Q: The target is a DUF1642 domain-containing protein from Companilactobacillus.

Target sequence: MKYKLKLDYTADELKELKELSKVCASPMTAVWLVVDSENDDDMFIKLQAKYNAIEHEDEFNFMADINNVVMGTAIFPEKEYVVHDKVTDQYIYYSIKRIGLFWGQSGAKIPYKNTKKWWLSINPAYEPMLVEADNEEY

Starting minibinder: SWRQEGGRPNFSKDPVERARQFHEFFVDIAERAFEEQGDEDEPQFIAQVLNLISMARAHYLRVAAQ

Predicted structure:
Amino acid sequence: MKYKLKLDYTADELKELKELSKVCASPMTAVWLVVDSENDDDMFIKLQAKYNAIEHEDEFNFMADINNVVMGTAIFPEKEYVVHDKVTDQYIYYSIKRIGLFWGQSGAKIPYKNTKKWWLSINPAYEPMLVEADNEEY
Amino acid sequence: SWRQEGGRPNFSKDPVERARQFHEFFVDIAERAFEEQGDEDEPQFIAQVLNLISMARAHYLRVAAQ
Repeated sequence: MKYKLKLDYTADELKELKELSKVCASPMTAVWLVVDSENDDDMFIKLQAKYNAIEHEDEFNFMADINNVVMGTAIFPEKEYVVHDKVTDQYIYYSIKRIGLFWGQSGAKIPYKNTKKWWLSINPAYEPMLVEADNEEY
Repeated sequence: SWRQEGGRPNFSKDPVERARQFHEFFVDIAERAFEEQGDEDEPQFIAQVLNLISMARAHYLRVAAQ
């Protein structure tokens, strides 16, 4: 039985979650590495910061996510990408009115996000222009 | 003592006491989540609560037997 991650994570936080599953055989050890106030393990600094930032009502879901990742029952979100033409500094956007994709200047709107497979199914030429959406600052 | 409201826990250096504190930590978190989720609980949420508590208890028993 597999479970989608309950909380939203940045790309760096997801990377640390995956590293937890490689380093820890026990969910209890993984929870300890992330939450204990005297742990200074630099490998999990983003997860430690996330624990400090989440509200108390989200603590259980965070613990459940850690457990599921270590146990191998977590479903990770698929990476999403935007299309960025570095030469023109344009991105691809979606218009509900036009019911379609269009090129626009940076900073005008939030660029359209989708999986790598989806973008390449539209146009394989997009591949060199794909940028991970969670690492892109608009 | 090991629990600090609004902060990270400071678990014991002793492995047996730390394992007991883990169990309390998970029970405490689960009880708060259960209260905040209200009366309409998903079966998957309930299963996760029971799984985490059972795993924490099993861990404590293993460490205490050493």

A: All structures and binding effects here are predicted from modelled interfaces rather than measured.

Q: The first step changes the binder's arginine 8 to proline. What happens?

A: The modelled interaction gets weaker, so the starting design remains the incumbent. From a binder loop, Arg8 hydrogen-bonds to the backbone of target Val35 and Asp36 and lies against Ser37, Gln48, Tyr51 and Asn52. The proline variant cannot be placed reliably. Losing those contacts may matter, or proline's ring may restrict the loop's shape.

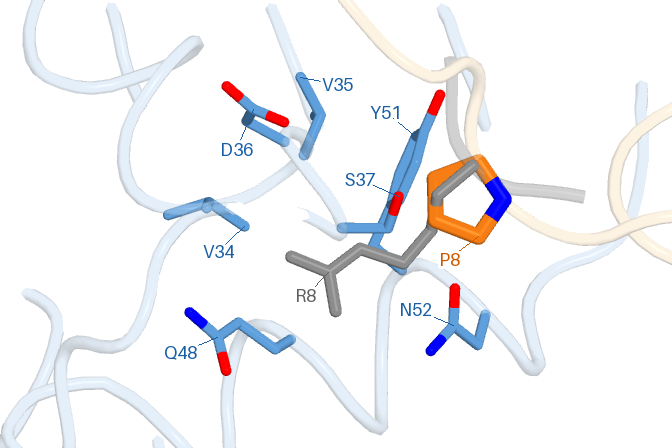
Arginine 8 to proline, with the old side chain gray, the new one orange, and target residues including Val35, Asp36 and Tyr51 blue. Throughout, dashed lines are the polar contacts of just the one model drawn; the description keeps to bonds found in a majority of the models.

Q: What about phenylalanine 11 to lysine, in the same loop?

A: The predicted effect is negative, and the mutation is dropped. Phe11 rests against target Trp32, Val35 and Asp36, and its backbone hydrogen-bonds to Asp36. Where lysine would sit is uncertain, but a flexible, charged chain is probably a poor substitute for a ring beside tryptophan and valine.

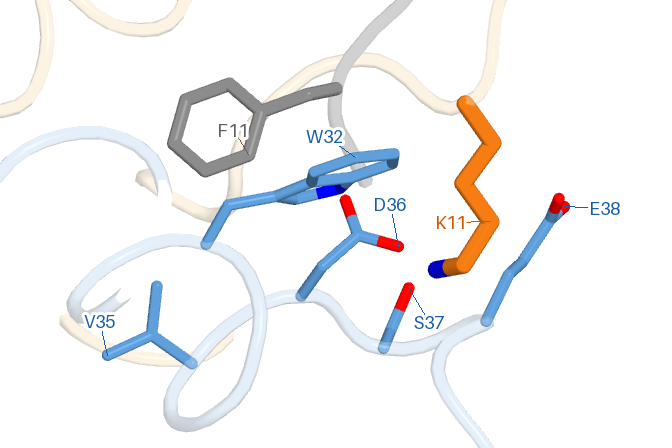
Phenylalanine 11 to lysine, overlaid on the earlier pose, with target Trp32, Val35 and Asp36.

Q: How does glutamine 48 to alanine fare?

A: It is computed to be highly favorable, and this variant becomes the incumbent. In the binder's second helix, Gln48 touches target Tyr3 and Phe60 and hydrogen-bonds to Asn68. Alanine instead sits against target Ala64 and Asn67. Elsewhere, binder Ile29 gains target Met63 and binder Phe45 gains Lys6 and Ala64, while the binder's Phe11 and Phe26 lose some contacts. The smaller side chain may let the helix settle more snugly, outweighing the lost hydrogen bond.

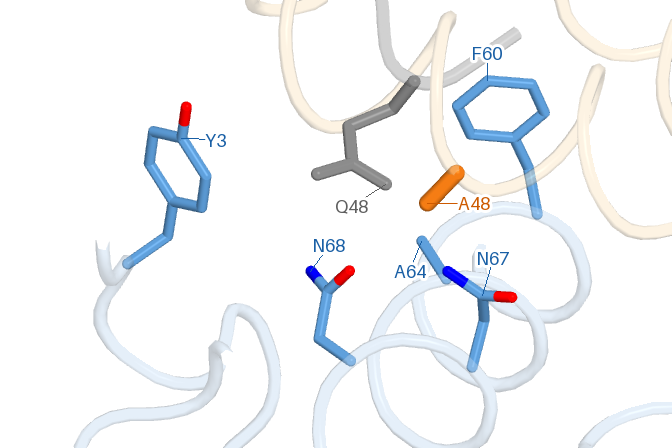
Glutamine 48 to alanine, with target Tyr3, Phe60, Ala64, Asn67 and Asn68.

Q: With Ala48 in place, what does glutamate 42 to alanine do?

A: It is predicted to be damaging, so Glu42 stays. This loop residue only grazes target Lys6, and alanine makes no consistent contact. Binder Phe25 also loses target Met63, although binder Met55 gains Ser26. Opposite charges attract even without tight packing, which may explain the glutamate's value.

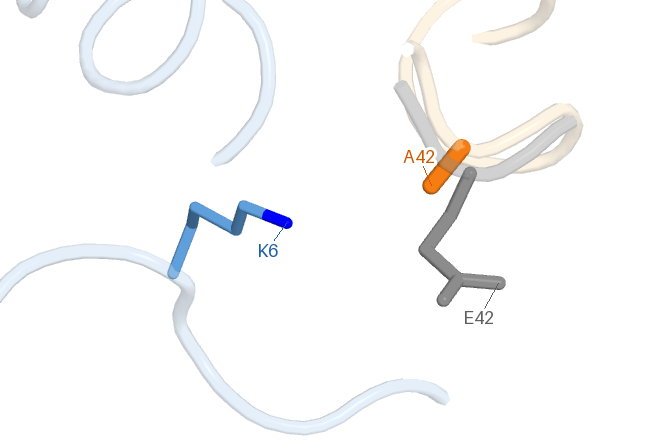
Glutamate 42 to alanine, with target Lys6.

Q: The next step is leucine 52 to isoleucine. What is the result?

A: The modelled interaction gets much weaker, and the incumbent stands. From the second helix, Leu52 meets target Pro27, Val31, Met63 and Asn67. Isoleucine keeps all but Val31, which binder Phe22 also loses. New hydrogen bonds from binder Arg3 to the backbone of target Tyr51 and Ile54 do not compensate. Isoleucine is similarly hydrophobic but branches nearer the backbone, so this site appears sensitive to shape.

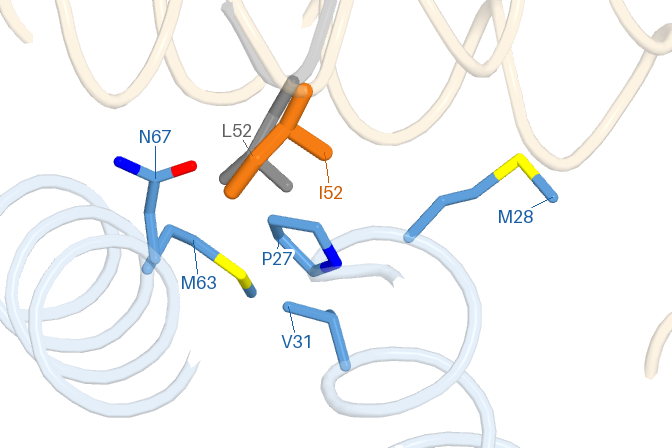
Leucine 52 to isoleucine, with target Pro27, Val31, Met63 and Asn67.

Q: And alanine 30 to threonine, in the first helix?

A: That mutation is computed to be unfavorable and is not kept. Either residue only brushes target Phe60, but with threonine, the neighboring binder Ile29 loses target Met63. Threonine's branched side chain suits helices less well than alanine and may disturb the local packing.

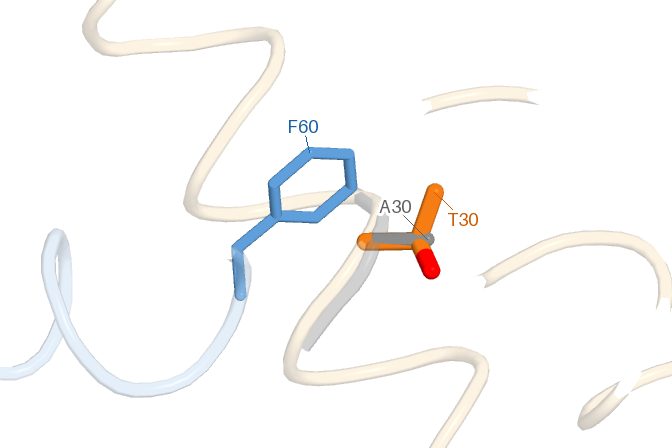
Alanine 30 to threonine, with target Phe60.

Q: What comes of leucine 52 to glutamate?

A: The predicted effect is strongly negative, so Leu52 remains. The variant has no dependable pose to inspect. Putting a carboxylate among target Pro27, Val31 and Met63 would probably strip water from the charge while sacrificing leucine's close nonpolar fit.

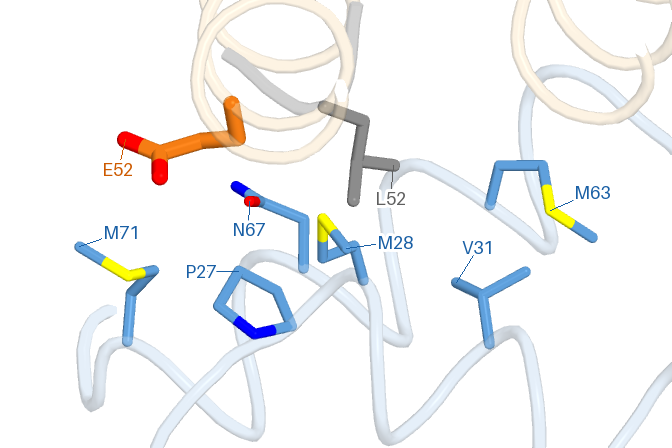
Leucine 52 to glutamate, overlaid on the earlier pose, with target Pro27, Val31, Met63 and Asn67.

Q: How about phenylalanine 11 to asparagine?

A: This is predicted to be very damaging, and the incumbent is unchanged. Phe11 now lies against target Trp32 and Asp36, whereas asparagine's position is unresolved. Together with the lysine result, this suggests that the patch prefers a broad hydrophobic side chain to a polar one.

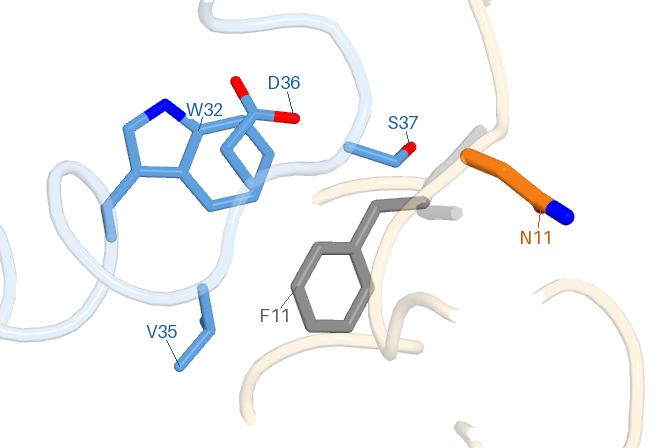
Phenylalanine 11 to asparagine, with target Trp32, Val35, Asp36 and Ser37.

Q: What does the step from phenylalanine 22 to tyrosine give?

A: It is predicted to be tolerated, with no clear gain, so Phe22 stays. This first-helix ring touches target Met28, Val31 and Trp32. Tyrosine keeps only Trp32 and adds a hydrogen bond to Asp36. Meanwhile, binder Arg8 gains a hydrogen bond to the backbone of target Val34, and binder Phe11 loses Trp32. The new polar contacts seem to roughly offset the lost packing.

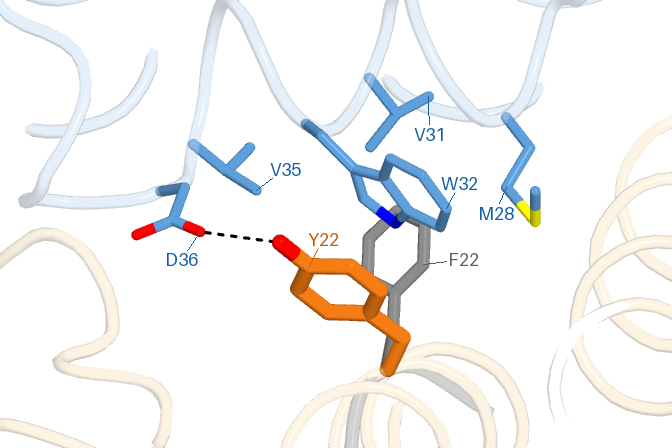
Phenylalanine 22 to tyrosine, with target Met28, Val31, Trp32 and Asp36.

Q: And alanine 56 to methionine?

A: The modelled interaction becomes far weaker, and alanine is retained. Ala56, in the second helix, makes only glancing contact with target Met28. No trustworthy arrangement emerges for methionine, so the cause is uncertain, but there may be too little room for a long side chain.

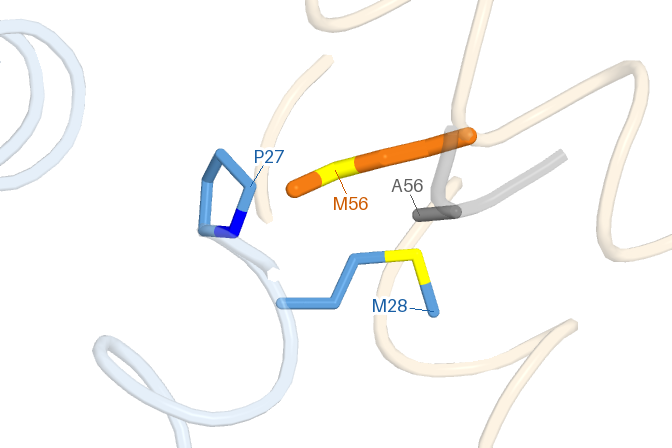
Alanine 56 to methionine, with target Pro27 and Met28.

Q: What happens with phenylalanine 45 to serine?

A: The mutation is predicted to be advantageous and joins Ala48 in the incumbent. Phe45, early in the second helix, leans on target Lys6 and Ala64. Serine only skims those residues, along with Tyr3, Phe60 and Asn61. The contacts do not explain the gain, though the ring may be too bulky for this spot.

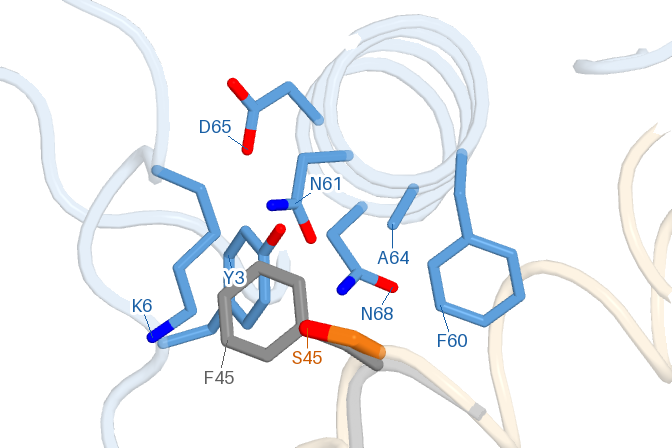
Phenylalanine 45 to serine, with target Tyr3, Lys6, Phe60, Asn61 and Ala64.

Q: One helical turn along, how does valine 49 to alanine do?

A: It is computed to be strongly unfavorable, so Val49 is kept. Valine spans target Phe60 and Ala64, while alanine reaches only Phe60. Binder Ile29 also loses target Met63, although binder Met55 gains Met28. Trimming valine's methyl groups probably leaves a gap in the hydrophobic interface.

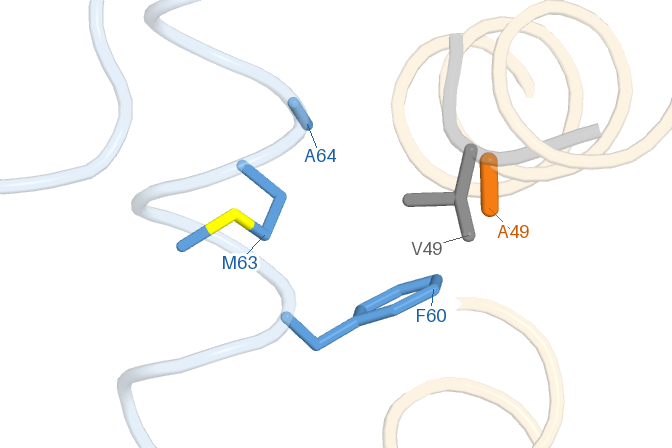
Valine 49 to alanine, with target Phe60, Met63 and Ala64.

Q: What about serine 45 to alanine?

A: The predicted effect is neutral, and the incumbent keeps Ser45. Alanine makes the same faint contacts with target Tyr3, Lys6, Phe60, Asn61 and Ala64. This suggests that serine's advantage over phenylalanine comes from its small size, with little owed to its hydroxyl.

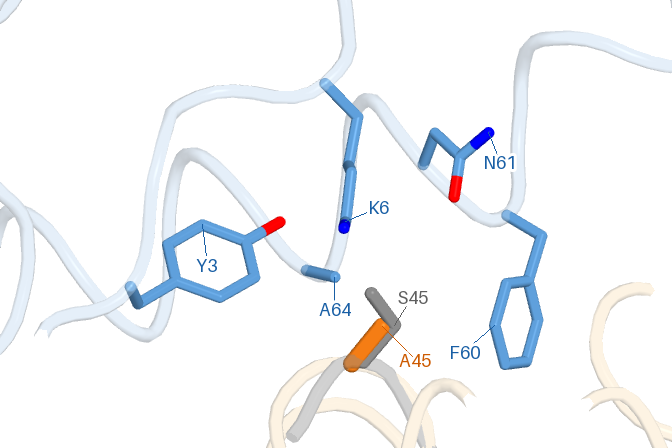
Serine 45 to alanine, with target Tyr3, Lys6, Phe60, Asn61 and Ala64.

Q: The next step changes aspartate 41 to leucine. How does it compare?

A: The modelled interaction gets stronger, and Leu41 is carried forward. Both residues touch target Phe60 from the loop between the binder's helices. With leucine, binder Phe34 and Ile46 also reach that ring, and binder Glu36 hydrogen-bonds to target His56, while binder Pro9 loses Tyr51. Replacing a charge with a hydrocarbon plausibly helps a nonpolar cluster close around Phe60.

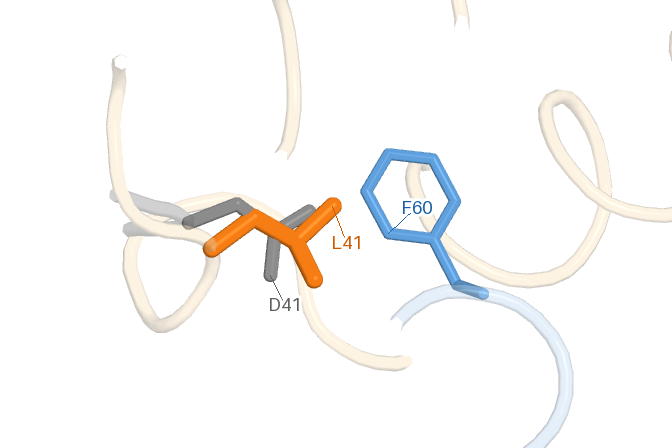
Aspartate 41 to leucine, with target Phe60.

Q: What follows from phenylalanine 25 to glutamate?

A: The predicted effect is negative, leaving the incumbent in place. From the first helix, Phe25 contacts target Val35, Tyr51 and Met63. Glutamate gives these up and sits near target Glu59, where like charges probably repel. Binder Arg8, Phe11 and Ile29 also lose contacts, and gains by binder Arg18 and Met55 do not make up the difference.

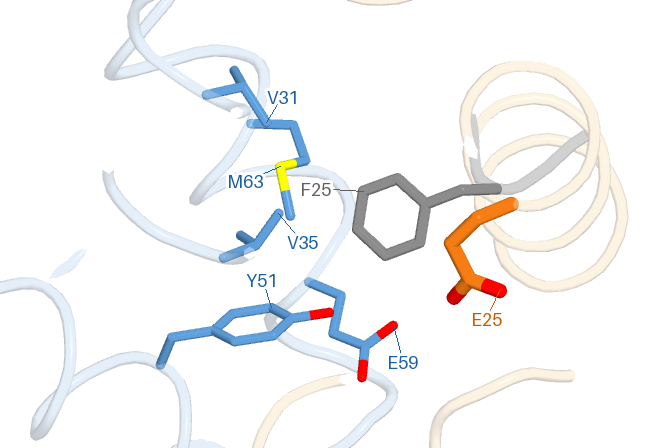
Phenylalanine 25 to glutamate, with target Val35, Tyr51, Glu59 and Met63.

Q: And arginine 8 to glutamate?

A: The modelled interaction is about unchanged, so Arg8 stays. In the incumbent, arginine forms a salt bridge with target Asp40, hydrogen-bonds to the Asp36 backbone, and touches Val35, Ser37, Gln48, Tyr51 and Asn52. Glutamate keeps only Ser37. Binder Pro9 and Phe11 lose contacts too, while binder Arg18 gains target Trp32. The contacts do not explain why so much loss is tolerated. Proline's earlier penalty may therefore reflect its backbone constraint, though that mutation is made in a different incumbent.

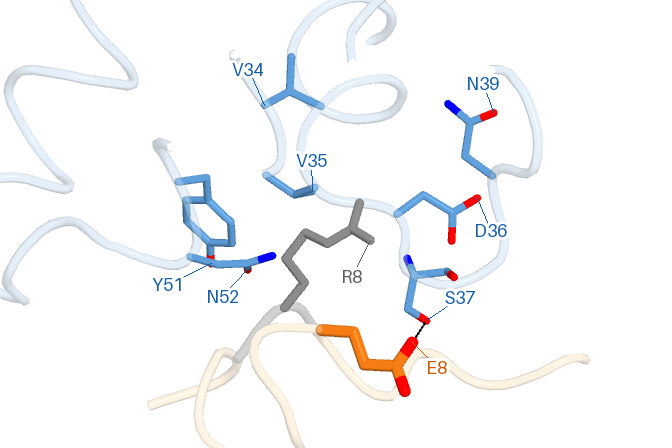
Arginine 8 to glutamate, with target Val35, Asp36, Ser37, Tyr51 and Asn52.

Q: Which design comes out best overall?

A: It combines glutamine 48 to alanine, phenylalanine 45 to serine and aspartate 41 to leucine. Its modelled interaction is much stronger than the starting design's, and its interface is predicted with confidence.

Final sequence: SWRQEGGRPNFSKDPVERARQFHEFFVDIAERAFEEQGDELEPQSIAAVLNLISMARAHYLRVAAQ

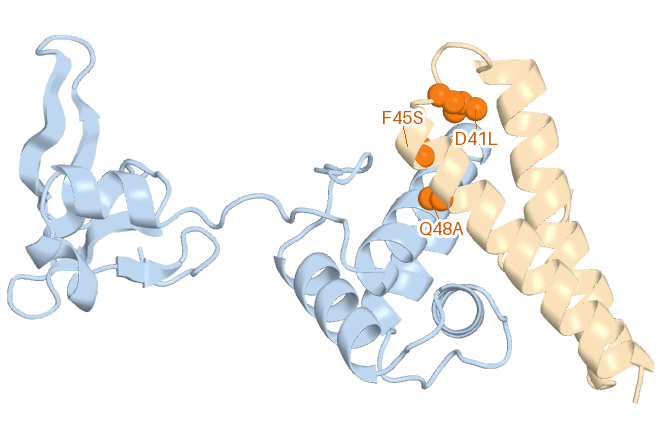
The final complex, with the target pale blue, the binder pale orange, and the changed side chains Leu41, Ser45 and Ala48 as orange spheres.

Q: What does this target want from a binder?

A: The predictions favor a closely fitted hydrophobic face. That means leucine at binder position 52 against target Pro27, Val31 and Met63, valine at 49 against Phe60 and Ala64, and leucine at 41 beside Phe60. Aromatic rings at binder positions 11, 22 and 25 cover the target's surface around Trp32 and Val35, with tyrosine tolerated at 22.

Small residues are favored at binder positions 30, 45, 48 and 56. Glutamate suits position 42, where it forms a salt bridge with target Lys6 in the final model. Position 8 accepts either arginine or glutamate, despite arginine's extensive contacts.

On the binder, the predictions argue against proline at 8, lysine or asparagine at 11, negative charge at 25, 41 or 52, and added bulk at the small positions. Even conservative changes, such as isoleucine at 52 or alanine at 49, carry a large predicted cost.